# Nanobody substitutions against the Obg OCT domain

The nanobody covers a surface where helices meet a β-strand on the OCT domain of the GTPase Obg from Heliobacterium modesticaldum. Hydrophobic side chains line this site, and several acidic ones border it.

Target sequence: FTGKTEERFKIHRDEQGVFVVTGKEVERHVAMTDMENEESVARLQRIFDVMGVDQALRDAGCQHGDPVRIGDLDFDFIE

Starting binder: QVQLQESGGGLVQPGGSLRLSCAASGFLSSNSYMSWVRQAPEKGLEWVSTIRWGRGTTYYKDSVKGRFTVSRDNAKNTLYLQMNSLKPEDAAQYYCARSVRIGGFGYTLQEGLRGQGTQVTVSS

Modelled complex:
Amino acid sequence: FTGKTEERFKIHRDEQGVFVVTGKEVERHVAMTDMENEESVARLQRIFDVMGVDQALRDAGCQHGDPVRIGDLDFDFIE
Amino acid sequence: QVQLQESGGGLVQPGGSLRLSCAASGFLSSNSYMSWVRQAPEKGLEWVSTIRWGRGTTYYKDSVKGRFTVSRDNAKNTLYLQMNSLKPEDAAQYYCARSVRIGGFGYTLQEGLRGQGTQVTVSS
Repeated sequence: FTGKTEERFKIHRDEQGVFVVTGKEVERHVAMTDMENEESVARLQRIFDVMGVDQALRDAGCQHGDPVRIGDLDFDFIE
Repeated sequence: QVQLQESGGGLVQPGGSLRLSCAASGFLSSNSYMSWVRQAPEKGLEWVSTIRWGRGTTYYKDSVKGRFTVSRDNAKNTLYLQMNSLKPEDAAQYYCARSVRIGGFGYTLQEGLRGQGTQVTVSS
């Protein structure tokens, strides 16, 4: 009875109101990214698109300028 | 590398205005993104605004939209933040920094956060 789909990542809000994205896959991709390398950043963007990270944050109520934590890094949602 | 120096902070009453400046030393390409971020006591770093240097496209945290205006003067290699209708919650140390855009996300490069920034205090 393993038919229940596991999510690739989850979103929760911490005590400070930060949107925290958790999941080994997304955290690994962020950890591997060199933010000063254009190819590395482009790769991370494609991964976020494929995994639906942006849309999941919008669905969770994330607004422009809200902080997002993935792994050990802090991002800003600036759509 | 680009060196950044913030100025223009001070003490202002609620509803008042301040204009912050960020003088850049070095080259900023037309595709560079420059950001204002701030930090209040016992709080994390908070993104405020971003501008794309060449095109002048601007982005704002929702809570400052309509009150703050980010701009740049390419001839002076200087970034500005005009802050109007200031509120107590705007009080913070303000920093300018280079940033990276990843789809709908912004990431502030840490080298811009080494300086002292400029303090904005709002008190009645």

Numbering is sequential along each chain, with no antibody scheme. The binder's CDR3 loop makes most of the contacts, and its framework adds others. All structures and outcomes here come from computation, and none has been checked by experiment. Each trial modifies the current lead, initially the starting binder, and is compared with it.

## Trial 1: p.Gly103His + p.Gly106Asn

These CDR3 glycines make backbone hydrogen bonds, Gly103 to target Gln45 and Gly106 to target Asp76. What happens when both gain side chains?

Prediction: The variant comes out far behind. Both bonds persist, and the new side chains touch target Gln45 and Ile78, but binder Gly104 loses its bond to target Asp54. The loop may shift, though neither substitution can be singled out.

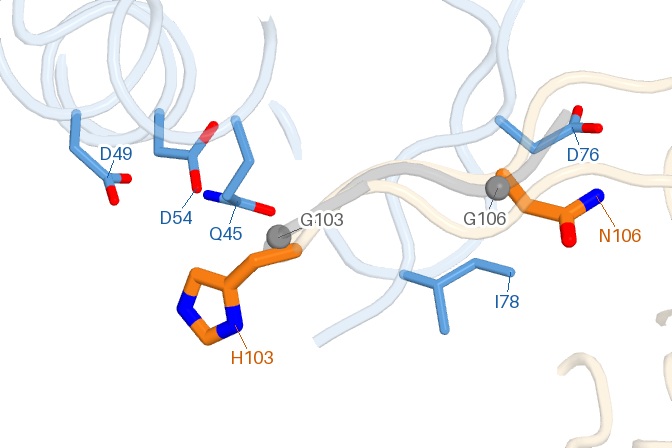
The substitutions p.Gly103His + p.Gly106Asn (old side chains gray, new orange) with target Gln45, Asp54, Asp76 and Ile78 (blue). In every panel, a dashed line is a polar contact in that particular model; the text follows the consensus of the predictions, so the two can differ.

## Trial 2: p.Val100Met + p.Gly106Tyr

In CDR3, Val100 rests against target Val41, while Gly106 pairs with the target strand. How do larger residues fare?

Prediction: Together they are predicted to destabilize the complex greatly. No reliable binding arrangement emerges; crowding at either position is a possible cause.

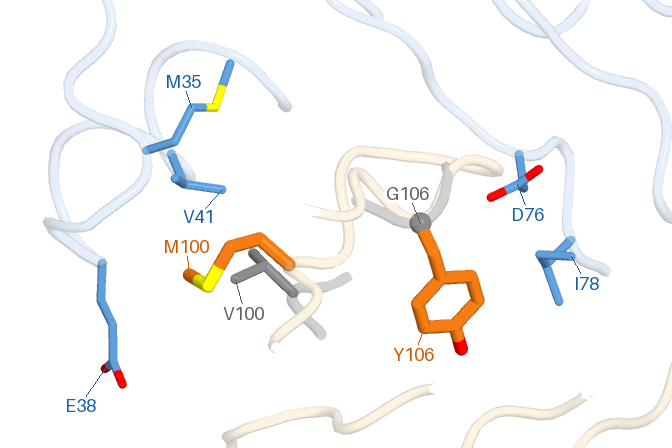
The substitutions p.Val100Met + p.Gly106Tyr with target Met35, Val41, Asp76 and Ile78.

## Trial 3: p.Tyr107Thr

Tyr107 of CDR3 lies against target Met35, Leu73 and Phe75. What does a small polar replacement do?

Prediction: Threonine falls far behind, and the binder's placement becomes uncertain. It is probably too short to cover this hydrophobic patch.

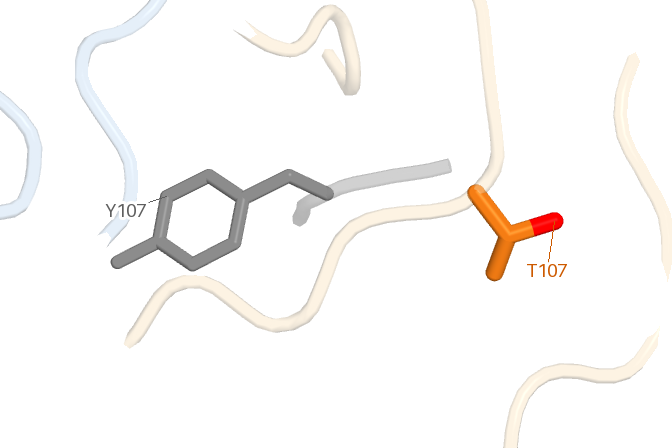
Close-up of p.Tyr107Thr, with the previous binder overlaid on the new pose.

## Trial 4: p.Phe105Leu

Phe105 of CDR3 sits in a pocket formed by target Phe48, Val53, Asp54, Leu57, Val68, Phe75 and Phe77. How does leucine compare?

Prediction: The two come out about level, and the current lead stays. Leucine keeps these contacts except target Val53 and Asp54, while binder Gly103 loses its bond to target Gln45. The pocket apparently accepts a hydrophobic side chain without a ring.

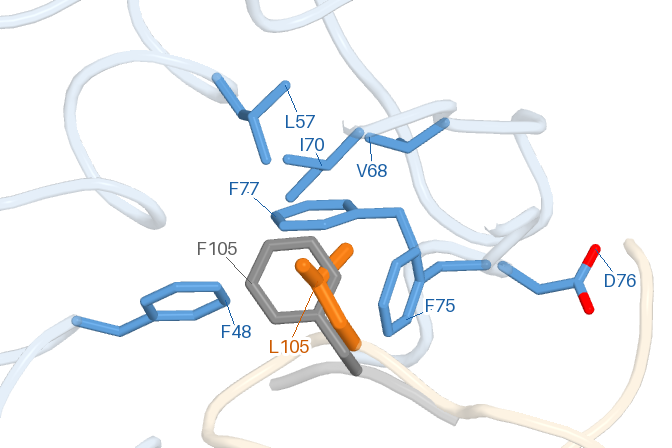
The substitution p.Phe105Leu among target Phe48, Leu57, Val68, Phe75 and Phe77.

## Trial 5: p.Arg101Trp

Arg101 of CDR3 only grazes target Val41, Ile78 and Glu79. What follows from trading its charge for an aromatic surface?

Prediction: The variant probably comes out behind. Tryptophan leans on target Ile78, but the bond from binder Gly103 to target Gln45 disappears. That loss was harmless in trial 4, so the contacts offer no clear explanation.

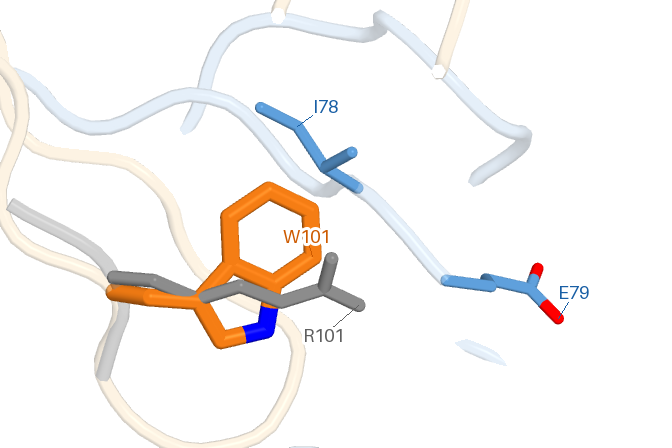
The substitution p.Arg101Trp beside target Ile78 and Glu79.

## Trial 6: p.Phe105Leu + p.Gln110Ile

Binder Phe105 fills the pocket, whereas Gln110, also in CDR3, has no lasting target contact. What does changing both do?

Prediction: A large destabilization is predicted. Leucine stays in the pocket but misses target Leu57, and framework Trp47 and Lys61 lose contact with target Gly65. Since leucine alone was neutral, Ile110 is implicated, perhaps through altered loop positioning.

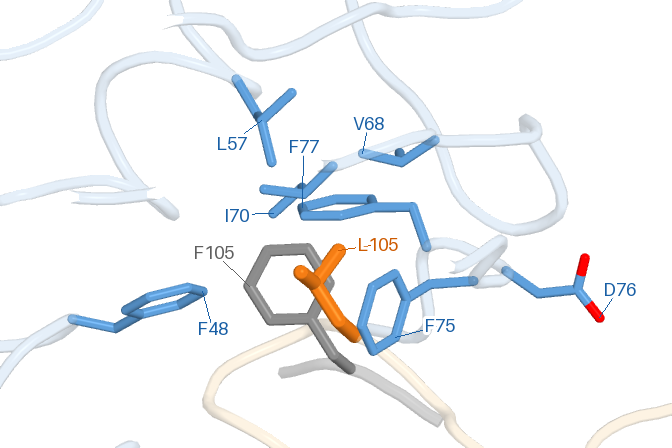
The substitution p.Phe105Leu with target Phe48, Val68, Phe75 and Phe77.

## Trial 7: p.Tyr107Trp

Binder Tyr107 covers target Met35, Leu73 and Phe75. How does a larger ring system fare there?

Prediction: Tryptophan comes out far behind, with no dependable pose. Taken with threonine, this suggests that the patch is selective about size and shape.

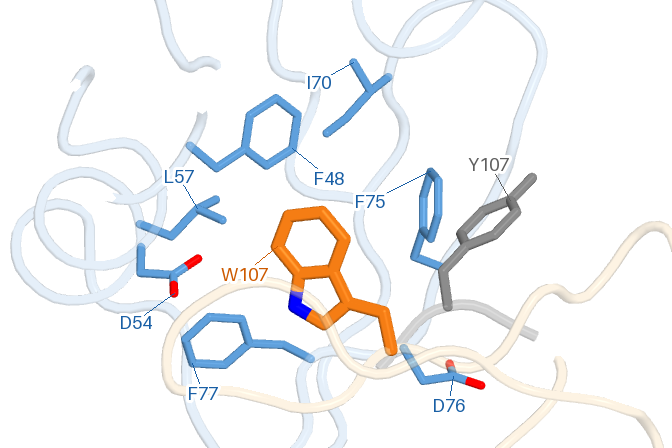
Close-up of p.Tyr107Trp with target Phe48, Leu57, Phe75 and Phe77, the previous binder overlaid on the new pose.

## Trial 8: p.Leu28Ile + p.Phe105Leu

Leu28 in CDR1 makes no consistent target contact, and binder Phe105 occupies the pocket. What does this pairing do?

Prediction: It is predicted to stabilize the complex and becomes the current lead, carrying both substitutions forward. Leu105 makes the same contacts as in trial 4. That comparison points to Ile28, although the contacts do not explain its contribution.

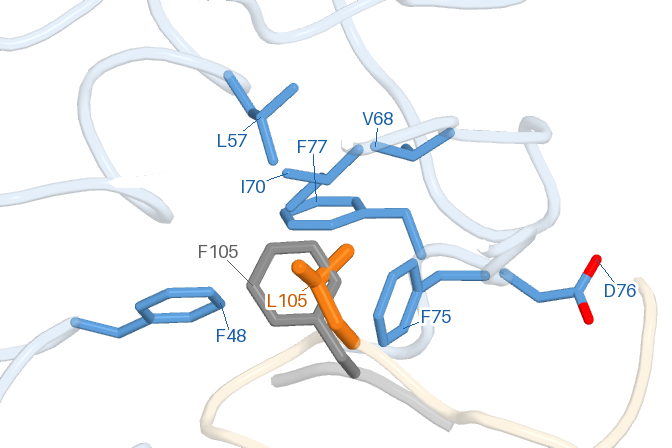
The substitution p.Phe105Leu surrounded by target Phe48, Leu57, Val68, Phe75 and Phe77.

## Trial 9: p.Arg101Phe + p.Glu111His

In the current lead, binder Arg101 touches target Ile78 and bonds to its backbone, while Glu111 of CDR3 lies near the like-charged target Glu36. What if both are replaced?

Prediction: Little changes, and neither is kept. Phe101 contacts target Ile78 and makes a backbone bond to target Gln45. The like-charge pairing goes, but so does a salt bridge from binder Arg98 to target Glu36, so gains and losses may cancel.

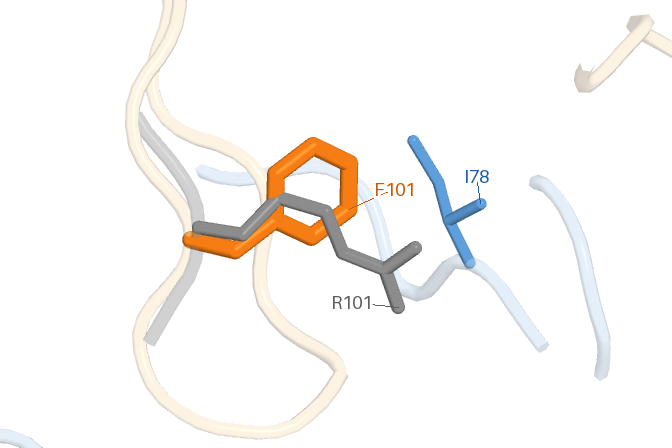
The substitution p.Arg101Phe next to target Ile78.

## Trial 10: p.Gly103Asn + p.Tyr107Leu

Binder Gly103 now only brushes target Gln45 and Asp54, while Tyr107 covers its hydrophobic patch. How do asparagine and leucine compare?

Prediction: The pair comes out behind. Asn103 bonds to the backbone of target Gln45, and Leu107 retains tyrosine's partners. Leucine may fill the patch less well, but neither substitution is tested alone.

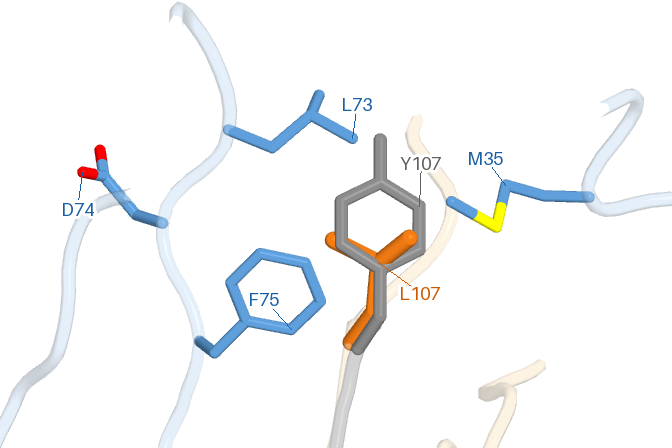
The substitution p.Tyr107Leu with target Met35, Leu73, Asp74 and Phe75.

## Trial 11: p.Gly103Lys

Binder Gly103 sits lightly against target Gln45 and Asp54. What does a long, positive side chain do here?

Prediction: Lysine finishes about even and is not retained. It forms a salt bridge with target Asp49, possibly offset by the loss of the one between binder Arg98 and target Glu36.

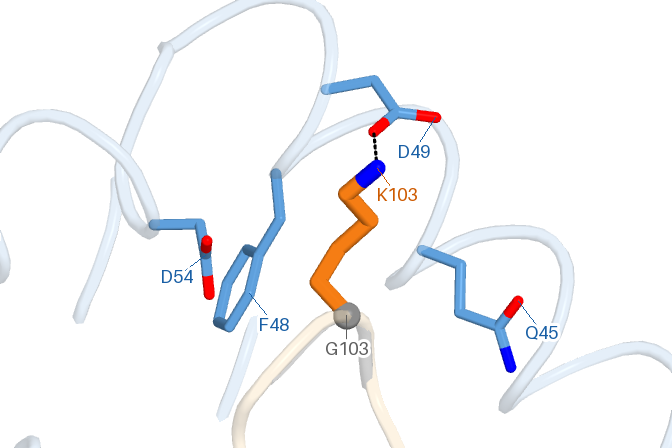
The substitution p.Gly103Lys near target Gln45, Phe48, Asp49 and Asp54.

## Trial 12: p.Gly104Phe

The backbone of Gly104 in CDR3 bonds to target Asp54 and Ile78. What happens when a ring is added?

Prediction: Modelled stability is essentially unchanged, so the current lead stands. Both bonds survive, and phenylalanine touches target Asp54, Arg58, Phe77 and Glu79. These mostly charged neighbours may offer a hydrophobic ring little reward.

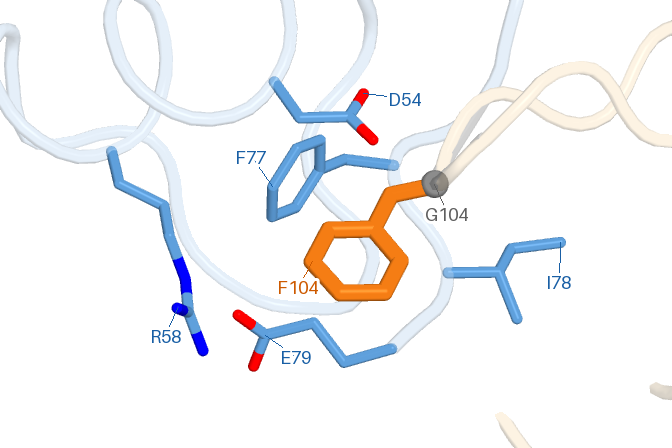
The substitution p.Gly104Phe with target Asp54, Arg58, Phe77 and Glu79.

## Trial 13: p.Gly103Ser

Binder Gly103 has only marginal contact with target Gln45 and Asp54. How does serine fare?

Prediction: Serine is predicted to destabilize the complex severely, leaving no well-defined pose. The cause is unclear: lysine was tolerated, so neither size nor a strict need for glycine explains it.

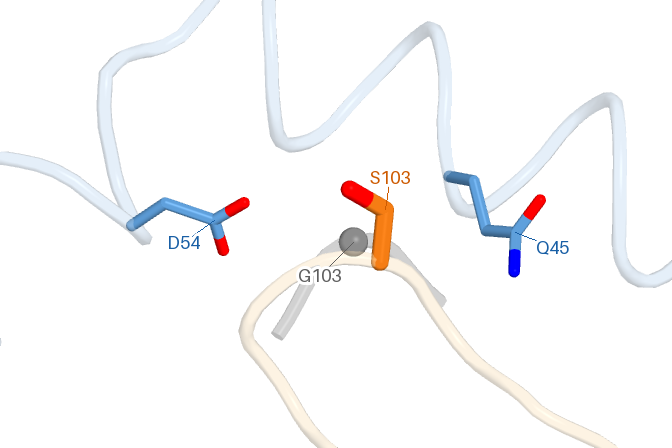
The substitution p.Gly103Ser with target Gln45 and Asp54.

## Trial 14: p.Glu111Pro

Binder Glu111 places a negative charge close to target Glu36. What does proline do in its place?

Prediction: It comes out far behind. The like-charge pairing disappears, but binder Arg98 and Leu109 lose target Glu36, and Leu105 loses target Leu57. Histidine was tolerated here in trial 9, suggesting that proline's constrained backbone distorts CDR3.

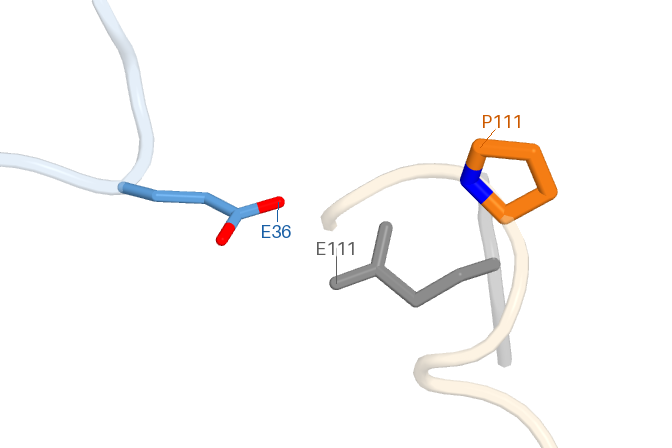
The substitution p.Glu111Pro with target Glu36.

## Trial 15: p.Gly106Pro

Binder Gly106 pairs backbone to backbone with target Asp76. What is the effect of making it rigid?

Prediction: Strong destabilization is predicted, and the binder cannot be placed reliably. Proline lacks an amide hydrogen and probably disrupts the strand pairing.

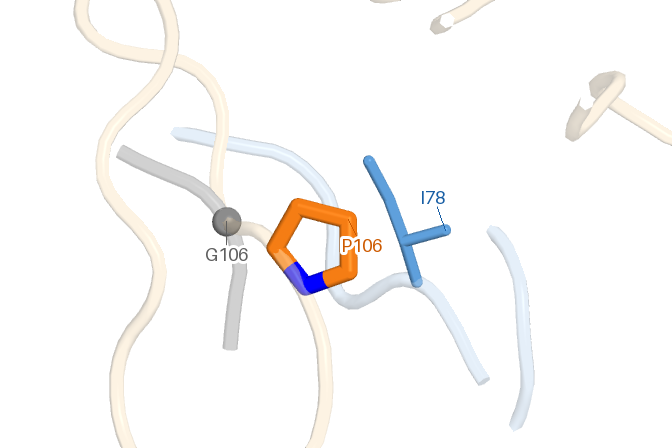
Close-up of p.Gly106Pro with target Ile78, the previous binder overlaid on the new pose.

## Trial 16: p.Gly103Lys + p.Gly104Asn

Binder Gly103 skims target Gln45 and Asp54, and Gly104 bonds to target Asp54 and Ile78. What if these neighbours change together?

Prediction: The variant lands far behind, without a convincing pose. Lysine alone was neutral, so the likely cause is Asn104 or the loss of both flexible glycines at once.

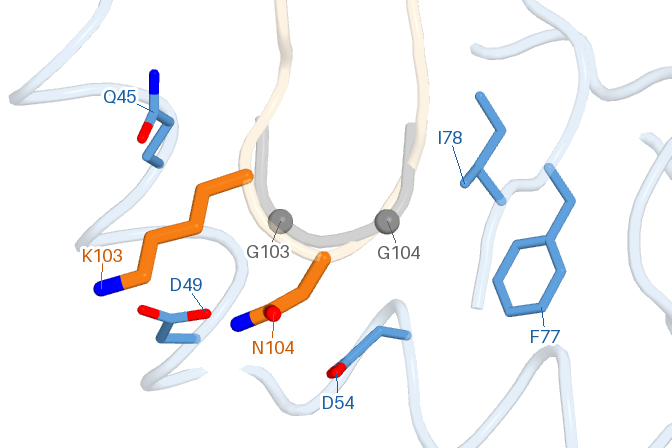
The substitutions p.Gly103Lys + p.Gly104Asn with target Gln45, Asp49, Asp54 and Ile78.

## Trial 17: p.Gly104Ser

Binder Gly104 holds target Asp54 and Ile78 through its backbone alone. What does a hydroxyl side chain change?

Prediction: Serine comes out slightly ahead and joins the current lead. It preserves both backbone bonds, touches target Phe77 and adds hydrogen bonds to target Asp54 and Arg58. A small hydroxyl plausibly suits this charged rim.

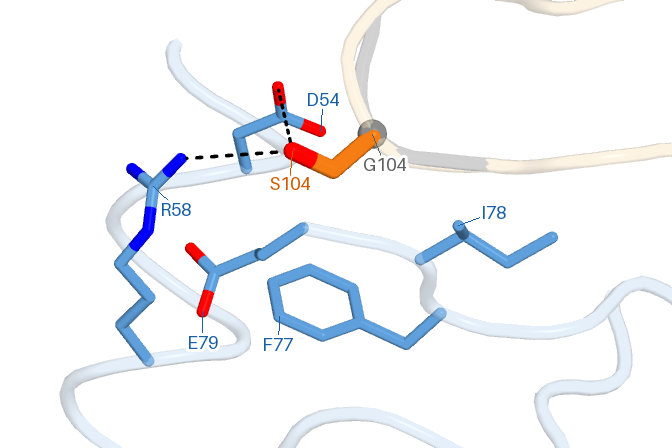
The substitution p.Gly104Ser with target Asp54, Arg58, Phe77 and Ile78.

## Trial 18: p.Met34Ile + p.Gly106Ser

Met34 in CDR1 has no persistent target contact, while binder Gly106 pairs with target Asp76. How does this combination fare?

Prediction: It is predicted to stabilize the complex, and both substitutions are kept. Ser106 maintains the pairing and adds contact with target Ile78; Ile34 still does not engage the target. The added packing may help, but Asn106 also made it in trial 1, and the two substitutions' contributions cannot be separated.

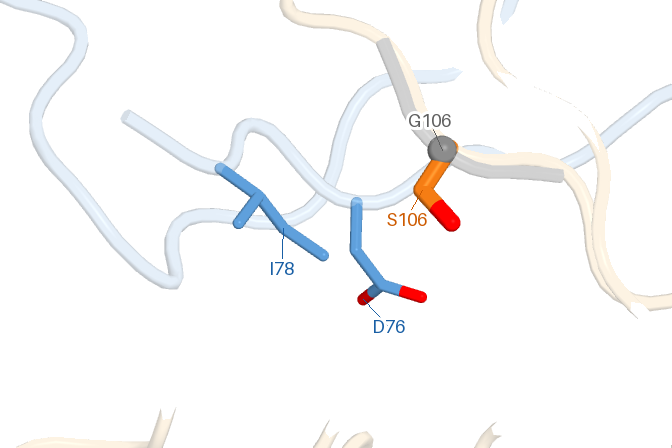
The substitution p.Gly106Ser beside target Asp76 and Ile78.

## What this target wants from a binder

The best design overall carries p.Leu28Ile + p.Met34Ile + p.Gly104Ser + p.Phe105Leu + p.Gly106Ser and comes out far ahead of the start in the prediction.

Final binder: QVQLQESGGGLVQPGGSLRLSCAASGFISSNSYISWVRQAPEKGLEWVSTIRWGRGTTYYKDSVKGRFTVSRDNAKNTLYLQMNSLKPEDAAQYYCARSVRIGSLSYTLQEGLRGQGTQVTVSS

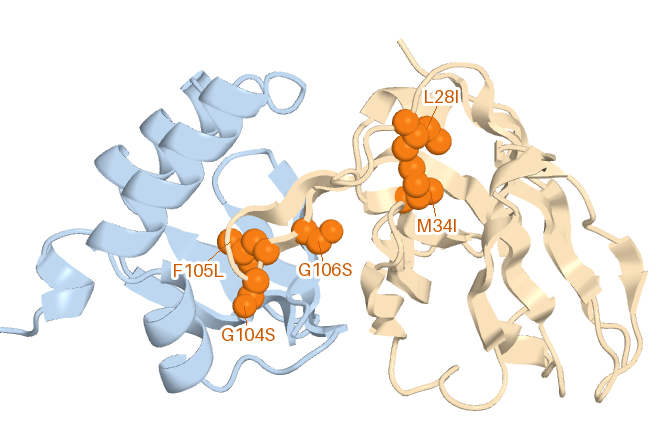
The whole final complex, with the target pale blue, the binder pale orange and side chains that differ from the start as orange spheres.

The predictions favor a CDR3 with hydrophobic anchors: Ile102, never varied, against target Met35, Leu44 and Phe48; leucine or phenylalanine at 105 in the pocket; and tyrosine at 107 over target Met35, Leu73 and Phe75. Binder positions 104 and 106 pair with the backbone of target Ile78 and Asp76. Serine is slightly favored at 104, and serine at 106 is favored together with Ile34. Binder Trp47, Lys61, Arg98 and Arg101 supply surrounding contacts, while Ile28 may help indirectly.

The predictions argue against proline at binder positions 106 and 111, threonine or tryptophan at 107, serine at 103 and probably tryptophan at 101. Isoleucine at 110, larger residues at 106 and replacing Gly103 and Gly104 together also look risky, though the evidence comes only from paired substitutions. Glycine remains the safest choice at 103.